# Fitting an antibody Fv to a DUF5130 family protein

The starting Fv covered a mostly helical surface of a DUF5130 family protein from an Actinomycetota bacterium. That surface offered a hydrophobic patch, several charged side chains and the beginning of a loop near the C-terminus. All structures and binding outcomes here were computed, with no affinity measurements behind them.

Target sequence: MECWVAHVAGGEFFTARQRGDIEQAAQIAQRASGLTFAAFVGDVPSRDAAEDMLVKLPKAESCVLVAVDPQARTVDVVTGPQAQRWLPDDRCRLAILTMSSRFSVGDIAGGLRAGIILLGEQAAHPPELNTDEPA

Starting Fv: VH: DVQLQESGPGLVKPSQSLSLTCTVTGYSITSGYFWNWIRQFPGNELEWMGYIYDGGNTAYNPSLKSRISITRDTSKNQFFLQLNPVTTEDTATYYCARISHDTLSLDYWGQGTLVTVSA VL: DIKMTQSPSLMSASPGEKVTMTCSASSSIILIYWYQQKPRSSPKPWIYLDSFLFSGVPARFSGSGSGTSYSLTISSMEAEDAATYYCQQYLNGPRTFGAGTKLEIK

A model of the two together, with the target as the first chain:
């Protein structure tokens, strides 16, 4: 079973509320980082398979793909070349730990929501805008 | 070694402005971290006030709304808190602190500076 | 905003005693942190992601929990563990702290 969510294909794997939560997480992460977040749930036999999925996405160079294999109980976070500048592999560790913990008790949707929000926060690098609010 | 040090007046009158400086040594405030103000009230409650990104953007606690401003001077490697106007309920120890990208924790704190708001 | 409720607010323990304190969130949270604060010192990071110890934290400390309910445990109390412990959550929104549990040595 293959399912894209949050700027990707989603479907029967998640309820409408769960899908909405994941899509909202992707929007939050995009606002924080300027990167595009996508999630895939299905057969992901290797990290290379996740990278092959990533390169097919629109604007792949600025994308972050969270690829989850529920059968293998794995998660891979793969990034396009521009996204990797702000989200190198060592910055993904906290999000992967968080997702893996929630996946282990069967909470795939909650794990994706949490992981995507964390990745966005860790990649936060807003444009060179001075947004200081007046006192 | 990263160090943060708060400075500013210890006494401020009600209705005036509280201004504090955090001086950072051992790391550039433009190099990828979130630079925060946190305060601790006399009853020991902690409140996150806000942060400034290494790129200059800010985020504030909604409870402080339009009273707070966090700014920086990158040439001096400093960031600042302004809280205006203040009341006696703003009496607290004020800390500056850094958020780590690795854990998103408040990993380095200053020693704190007590600010008393009193007539 | 997520409200964090710590219990108890004050507790005492003799050396060697097992200590457990709790932290409840008003709704499900993403990240939980624990900080230790001693008098006249700033808080120090202690535990993150419910169960991981920061560098330098003694192995007698542990954390656990999920969803809205979390705890910090000291397997065998030592005098140096007397401090106030704060939990802190992070979800999309302002960081919020519990009111603290003050732990005293008997």
């Amino acid at each position: 079973m293959e399912c894209w969510v949050a700027h990707v294909a989603g479907g029967e794997f998640f309820t409408a509320r769960q899908r909405g939560d994941i899509e909202q997480a992707a929007q939050i992460a995009q606002r924080a980082s300027g990167l595009t977040f996508a999630a895939f749930v299905g057969d992901v036999p290797s990290r290379d398979a996740a990278e092959d999925m990533l390169v097919k996405l629109p604007k792949a160079e600025s994308c972050v793909l969270v690829a989850v294999d529920p059968q293998a109980r794995t998660v891979d976070v793969v990034t396009g070349p521009q996204a990797q500048r702000w989200l190198p592999d060592d910055r993904c560790r906290l999000a992967i730990l968080t997702m893996s913990s929630r996946f282990s008790v069967g909470d795939i949707a909650g794990g994706l929501r949490a992981g995507i929000i964390l990745l966005g926060e860790q990649a936060a690098h807003p444009p060179e805008l001075n947004t200081d609010e007046p006192a | 070694d990263v160090q943060l040090q708060e400075s500013g007046p210890g006494l401020v009158k009600p209705s005036q402005s509280l201004s504090l400086t955090c001086t950072v040594t051992g790391y550039s405030i433009t190099s990828g971290y979130f630079w925060n103000w946190i305060r601790q009230f006399p009853g020991n409650e902690l409140e996150w006030m806000g942060y400034i990104y290494d790129g200059g953007n800010t985020a504030y606690n909604p409870s402080l709304k339009s009273r707070i401003s966090i700014t920086r001077d990158t040439s001096k490697n400093q960031f600042f808190l302004q809280l205006n106007p203040v009341t006696t309920e703003d009496t607290a120890t004020y800390y500056c602190a850094r958020i780590s990208h690795d854990t998103l924790s408040l990993d380095y704190w200053g020693q704190g500076t007590l600010v008393t708001v009193s007539a | 905003d997520i409200k964090m409720t710590q219990s108890p607010s004050l507790m005492s323990a003799s050396p060697g005693e097992k200590v457990t304190m709790t932290c409840s969130a008003s709704s499900s949270i993403i990240l939980i942190y624990w900080y230790q604060q001693k008098p006249r010192s700033s808080p120090k990071p202690w535990i993150y992601l419910d169960s991981f110890l920061f560098s330098g934290v003694p192995a007698r400390f542990s954390g656990s929990g999920s969803g809205t309910s979390y705890s910090l445990t000291i397997s065998s109390m030592e005098a140096e563990d007397a401090a106030t412990y704060y939990c802190q959550q992070y979800l999309n929104g302002p960081r919020t702290f519990g009111a603290g549990t003050k732990l005293e040595i008997k």

Numbering is sequential along each chain, and binder residues are labelled heavy or light. Each trial was compared with the baseline, meaning the best design up to that point.

## The helical face

In trial 1, heavy Tyr53Phe with light Leu49Ala/Tyr90Arg left a weaker predicted binder. Heavy Tyr53 had rested on target Ala124 and Pro126, light Leu49 on target Leu94, Leu97 and Thr98, and light Tyr90 had hydrogen-bonded to target Glu121. No reliable pose emerged, so there was no evidence that arginine could pair with that glutamate.

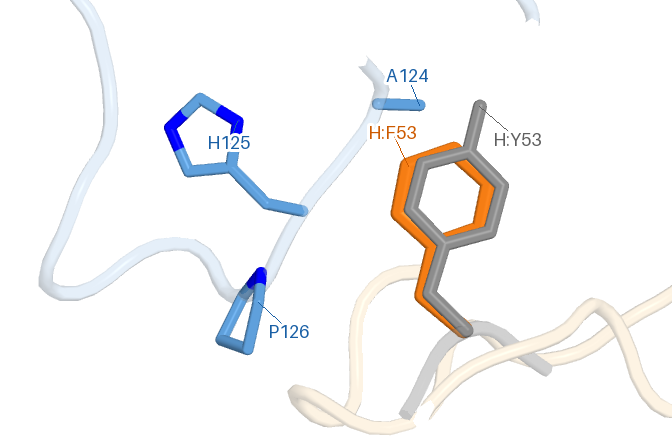
Heavy Tyr53Phe near target Ala124, His125 and Pro126, with the old side chain gray, the new one orange and target residues blue. Here and below, any dashes link polar atoms that lie close in one sampled model; the text goes by what most predictions agree on, which may be fewer bonds.

Trial 2 introduced light Leu49Gln/Phe52Ile/Tyr90His, and the predicted outcome was a steep decline. Light Phe52, in CDR-L2, had shared target Leu97 with light Leu49. The new pose was uncertain, but a polar amide and a smaller side chain plausibly suited this greasy patch less well.

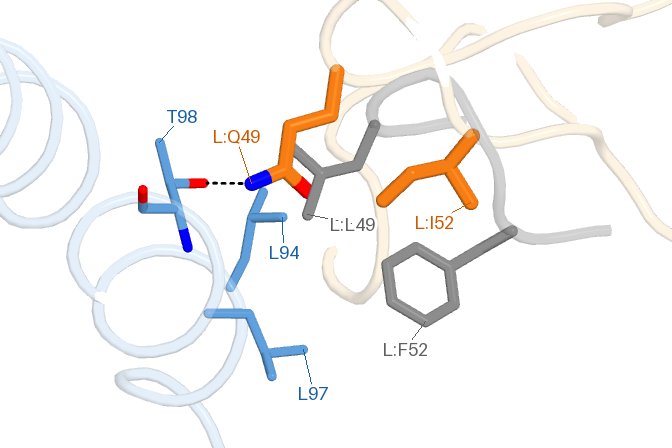
Light Leu49Gln/Phe52Ile beside target Leu94, Leu97 and Thr98.

Relative to the baseline, heavy Phe34Tyr/Leu104Arg with light Tyr90Leu greatly weakened the modelled association in trial 3. All three original residues had touched target Glu121, and heavy Leu104 also reached target Leu94 and Gln122. The variant could not be placed with confidence, though leucine at light 90 necessarily gave up the hydrogen-bonding hydroxyl.

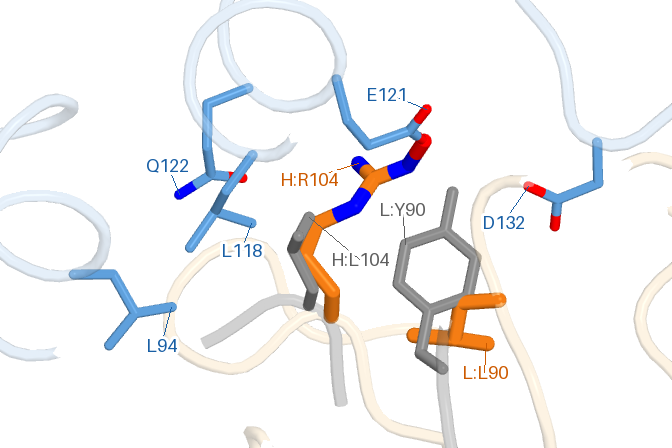
Heavy Leu104Arg and light Tyr90Leu around target Leu94, Leu118, Glu121 and Gln122.

Trial 4, heavy Tyr53Asp with light Ile30Ala/Phe52His, gave a binder predicted to be weaker. Light Ile30, in CDR-L1, had lain against target Ala114, Ile117 and Leu118. Three contacting side chains became smaller or more polar at once, and without a dependable pose none could be singled out.

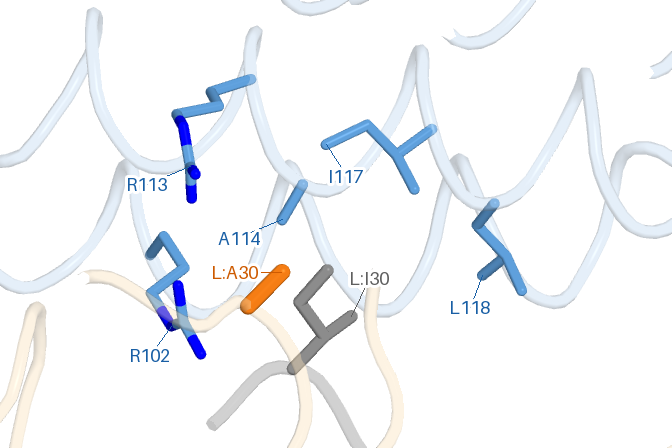
Light Ile30Ala facing target Ala114, Ile117 and Leu118.

## The rim of the site

Trial 5 made the replacements heavy Tyr53Trp/Tyr60Ile/Thr103Asn, and computed binding fell sharply. Heavy Tyr60 had made no lasting target contact, and heavy Thr103 had only grazed target Leu94. Tryptophan may have been too bulky beside target Pro126, but no trustworthy pose was available to check this.

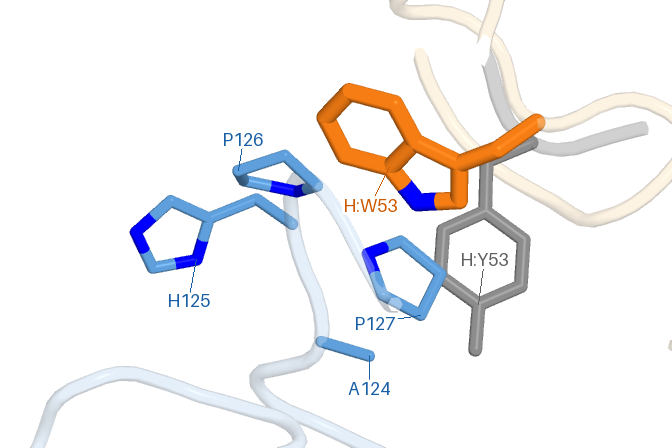
Heavy Tyr53Trp next to target Ala124, His125, Pro126 and Pro127.

Against the baseline, heavy Asn57Leu/Leu104Gln with light Ile30Trp greatly weakened the predicted association in trial 6. Heavy Asn57 had touched target Pro126. The binding mode was unresolved; possible causes included a polar group at heavy 104 and crowding of the target helix by the tryptophan.

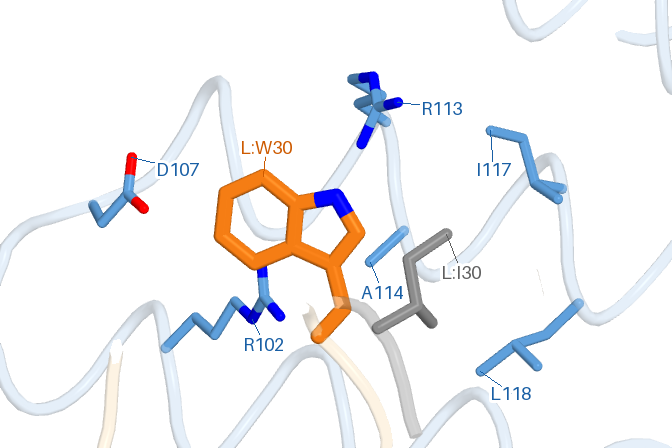
Light Ile30Trp, laid onto the earlier pose, near target Ala114, Ile117 and Leu118.

In trial 7, heavy His101Asp with light Ile29Val/Asn92Asp left a much weaker binder in the prediction. Heavy His101 had leaned on target Arg91 and hydrogen-bonded with target Gln122. The light Ile29 backbone had bonded to target Arg102, and light Asn92 had touched target Ile28. With no convincing pose, the contacts could not explain the loss.

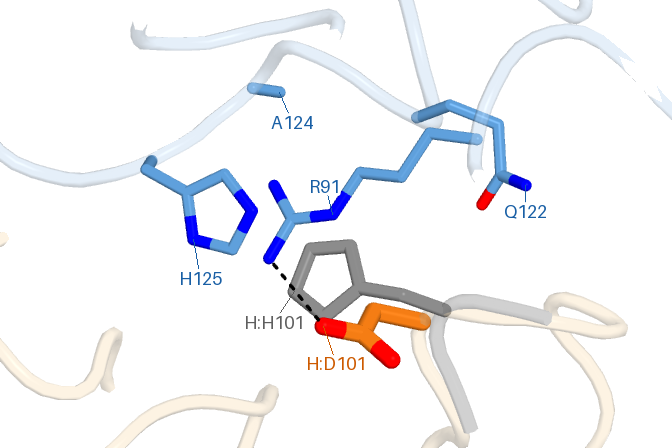
Heavy His101Asp near target Arg91 and Gln122.

Trial 8 tested light Ile30Ala/Asn92Asp, and predicted binding improved. The pose shifted, and light Asp92 formed a salt bridge with target Arg31 while still touching target Ile28. Light Ala30 stayed on target Ile117, and its backbone bonded to target Arg102. New hydrogen bonds also joined light Ser28 to target Arg113 and heavy Tyr53 to the target Ala124 backbone.

A smaller side chain and a complementary charge may together have allowed a better seating. Both replacements had appeared in losing combinations, a reminder that a group's result does not condemn each member. This design became the baseline.

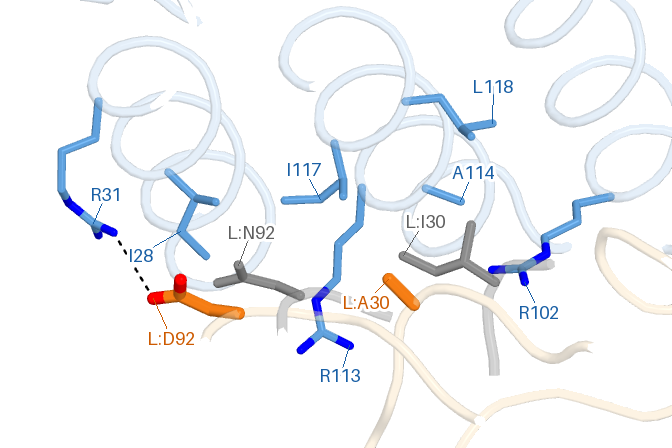
Light Ile30Ala/Asn92Asp with target Ile28, Arg31, Arg102 and Ile117.

## Aromatic contacts and the light-chain loops

Compared with that baseline, heavy Tyr53Ser with light Tyr90Val weakened the computed association in trial 9. The serine lost the tyrosine's hold on target Ala124, His125 and Pro126. The valine merely brushed target Glu121, where tyrosine had hydrogen-bonded while also covering target Ile117. A shifted pose brought a salt bridge between heavy Asp54 and target Arg91, apparently too little compensation.

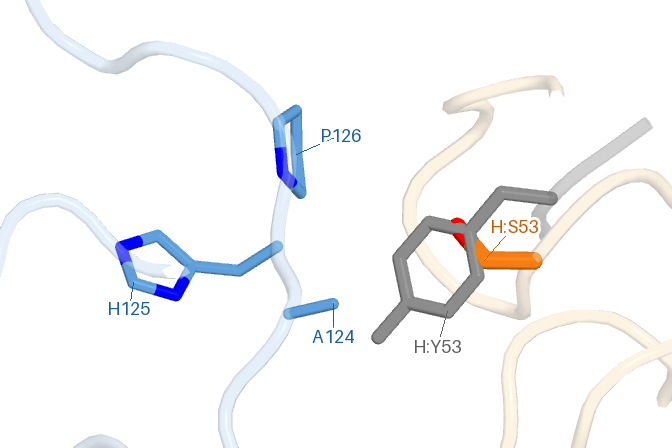
Heavy Tyr53Ser beside target Ala124, His125 and Pro126.

Trial 10, heavy Tyr53Phe with light Ala30Pro/Leu31Ile, left a far weaker predicted binder. Phenylalanine lacked the hydroxyl for bonding to target Ala124, while proline and a branched isoleucine could have distorted CDR-L1, where light Leu31 had met target Ala114 and Leu118. These remained guesses, since the pose was unreliable.

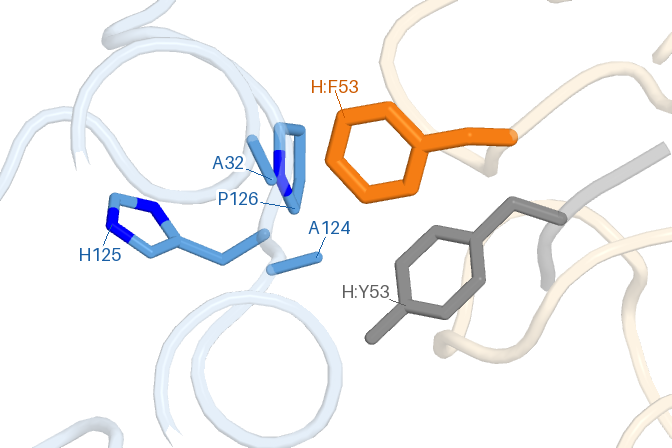
Heavy Tyr53Phe near target Ala124, His125 and Pro126.

Trial 11 brought in light Tyr48Gln/Phe52Trp, with essentially no change in predicted binding. Framework position 48 only skimmed target Leu94 with either residue, and tryptophan covered target Leu97 as phenylalanine had. Heavy Tyr53 lost its contact with target Ala124 at no evident net cost. The baseline was kept.

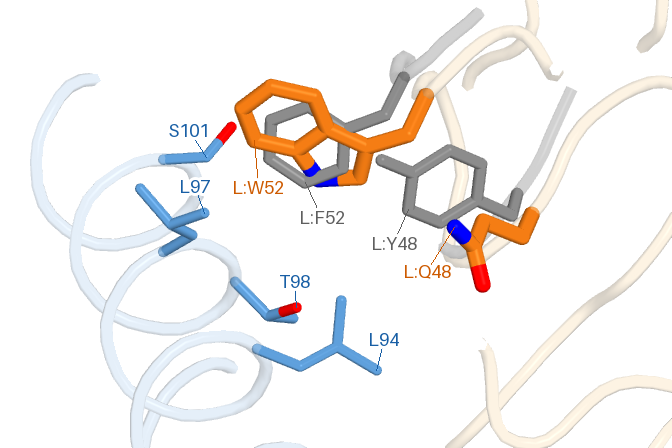
Light Tyr48Gln/Phe52Trp against target Leu94, Leu97 and Thr98.

Relative to the baseline, light Ile29Gln/Leu91Asn weakened the modelled association in trial 12. Both new amides hydrogen-bonded to target Arg113, and the glutamine also reached target Asp21. However, light Leu91's packing on target Ile28 and Ile117 disappeared, as did light Ser28's bonds to target Arg113. The new polar contacts seemingly did not repay those losses.

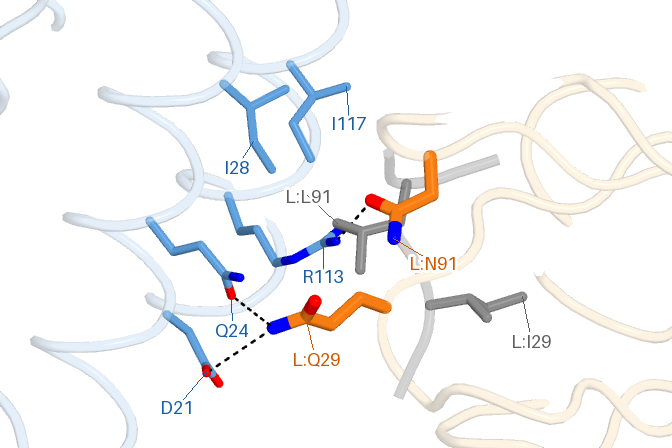
Light Ile29Gln/Leu91Asn among target Asp21, Ile28, Arg113 and Ile117.

## The heavy-chain loops and the target's C-terminal region

In trial 13, heavy Tyr33Gly/His101Ser/Asp102Tyr left a much stronger predicted binder. In CDR-H3, heavy Asp102 had hardly touched target Leu94, whereas the tyrosine spread across target Arg91, Leu94, Gln122, Thr131 and Glu133 and bonded to Gln122 through its backbone. Heavy Ser101 hydrogen-bonded to target Arg91, Glu128 and the Pro126 backbone. Heavy Gly33 grazed target Glu128, where the tyrosine had made no stable contact.

The pose moved, and heavy Tyr53 left target Ala124 and Pro126. The two smaller residues may have made room for the target's tail while the new ring supplied a broad packing surface. All three were carried forward.

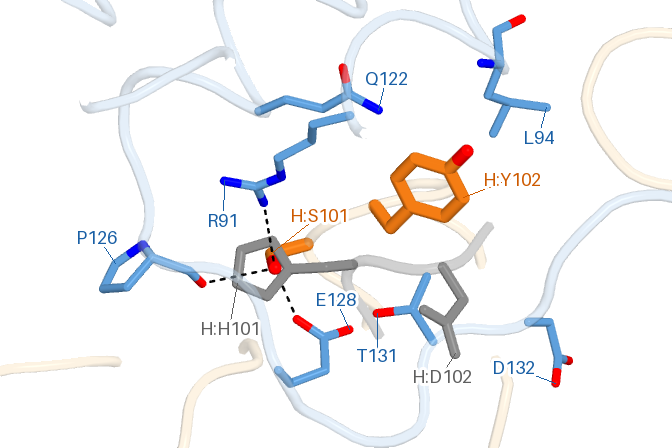
Heavy His101Ser/Asp102Tyr with target Arg91, Leu94, Gln122 and Glu128, the old binder laid onto the new pose.

Trial 14 applied heavy Arg98His/Tyr108Thr with light Leu53Asp, and the predicted outcome was a large decline. Heavy Arg98 had bonded to the target Asn130 backbone, and heavy Tyr108 had lightly touched that residue. None of the new side chains held a target contact. In the shifted pose heavy Ser101 lost its bonds to target Pro126 and Glu128, suggesting a looser grip on the tail.

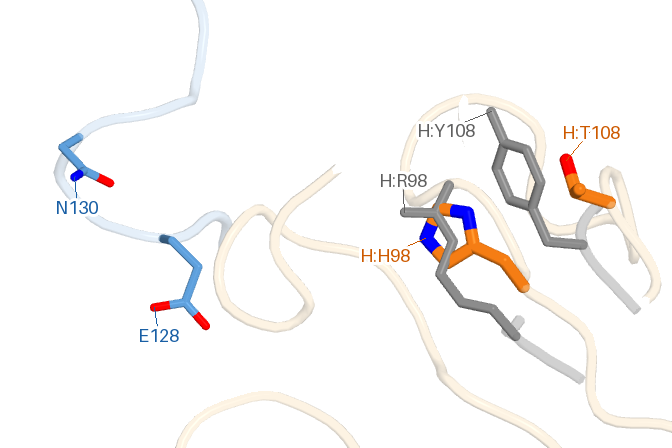
Heavy Arg98His/Tyr108Thr near target Glu128 and Asn130.

Against the baseline, heavy Leu104Asn/Tyr108Ser with light Tyr48His greatly weakened the computed association in trial 15. The asparagine kept target Leu118 but lost Glu121, and the serine no longer reached target Asn130. Light Tyr48 had packed on target Leu94 and Pro134 and bonded to the Glu133 backbone; histidine only brushed Leu94. The pose changed, and a new salt bridge from light Arg95 to target Glu121 apparently could not compensate.

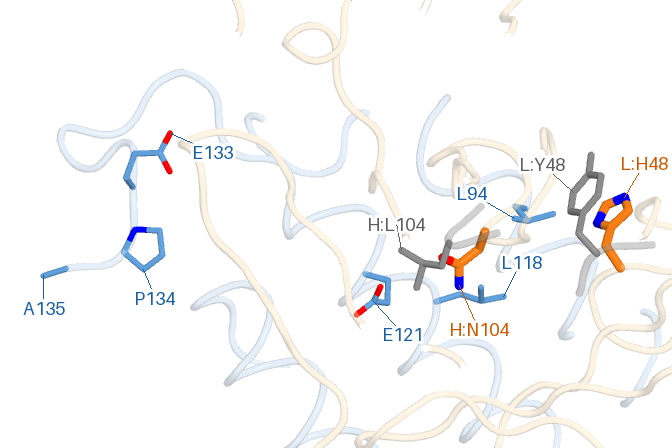
Heavy Leu104Asn and light Tyr48His with target Leu94, Leu118, Glu121, Glu133 and Pro134.

Trial 16, heavy Gly32Ala with light Ser28Lys/Phe52Glu, gave a weaker predicted binder. The alanine engaged target Glu128, and the lysine added a salt bridge to target Asp21. But light Phe52 had covered target Leu94, Leu97, Thr98 and Pro134, whereas glutamate scarcely reached Leu97. Losing that nonpolar cover, along with some CDR-H3 contacts, probably outweighed the gains.

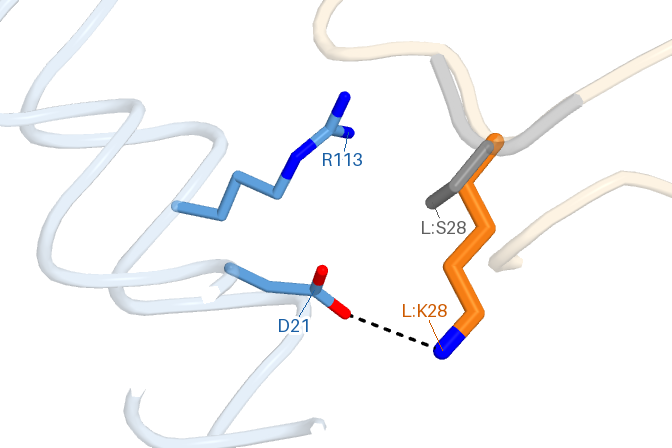
Light Ser28Lys beside target Asp21 and Arg113.

Trial 17 introduced heavy Tyr27Leu/Asp54Tyr/Arg98His, and predicted binding improved. In CDR-H1, heavy Leu27 retained the tyrosine's contact with target Glu128, added Asn130 and bonded to Thr131 through its backbone. Heavy Tyr54 sat on target Pro126, as aspartate had. Heavy His98 traded arginine's bond to target Asn130 for packing and a hydrogen bond at Glu128. The same histidine had found no partner in trial 14, so its value seemed to depend on its neighbours. All three replacements were kept.

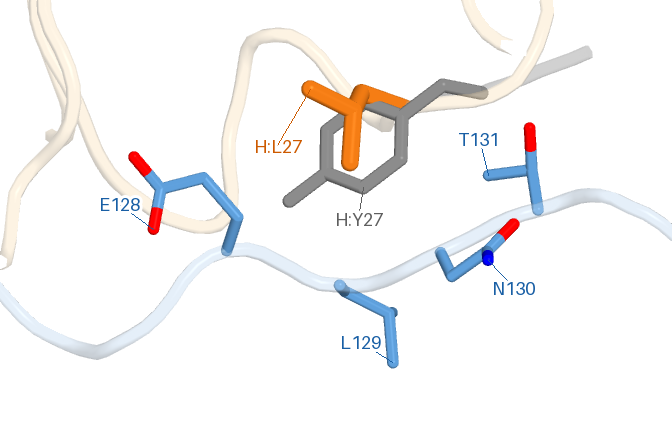
Heavy Tyr27Leu along target Glu128, Leu129, Asn130 and Thr131.

## What this target wants from a binder

The best design came from trial 17 and carried heavy Tyr27Leu/Tyr33Gly/Asp54Tyr/Arg98His/His101Ser/Asp102Tyr with light Ile30Ala/Asn92Asp. Its interface was confidently modelled, and it was predicted to bind far better than the starting Fv.

Final Fv: VH: DVQLQESGPGLVKPSQSLSLTCTVTGLSITSGGFWNWIRQFPGNELEWMGYIYYGGNTAYNPSLKSRISITRDTSKNQFFLQLNPVTTEDTATYYCAHISSYTLSLDYWGQGTLVTVSA VL: DIKMTQSPSLMSASPGEKVTMTCSASSSIALIYWYQQKPRSSPKPWIYLDSFLFSGVPARFSGSGSGTSYSLTISSMEAEDAATYYCQQYLDGPRTFGAGTKLEIK

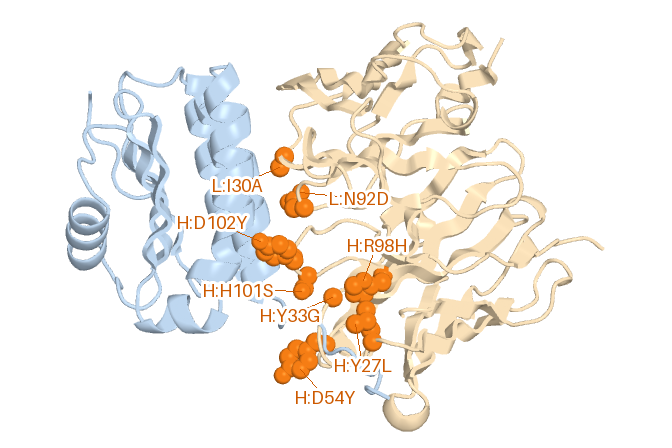
The final complex, with the target pale blue, the binder pale orange and side chains that differ from the start shown as orange spheres.

The predictions favored nonpolar cover for the target's helices: heavy Tyr102 and light Leu49 on target Leu94, heavy Leu104 on target Leu118, an aromatic at light 52 on target Leu97, and light Ala30 and Leu91 on target Ile117. Light Tyr90 supplied both a ring for packing and a hydroxyl for target Glu121, while light Asp92 and Asp50 paired with target Arg31 and Arg102, respectively.

Along the target's tail, the predictions favored aromatics at heavy 53 and 54 against target His125 and Pro126, and a small residue at heavy 33. Heavy Ser101 and His98 provided hydrogen bonds to target Glu128, and the CDR-H1 backbone paired with target Leu129 and Thr131.

They disfavored combinations that put polar residues at heavy 104 or light 52 and 91, or that removed the tyrosines at heavy 53 and 108 or light 90. No replacement was tested alone, so these preferences are inferences. Repeatedly, though, a new salt bridge failed to rescue predicted binding when packing was lost elsewhere.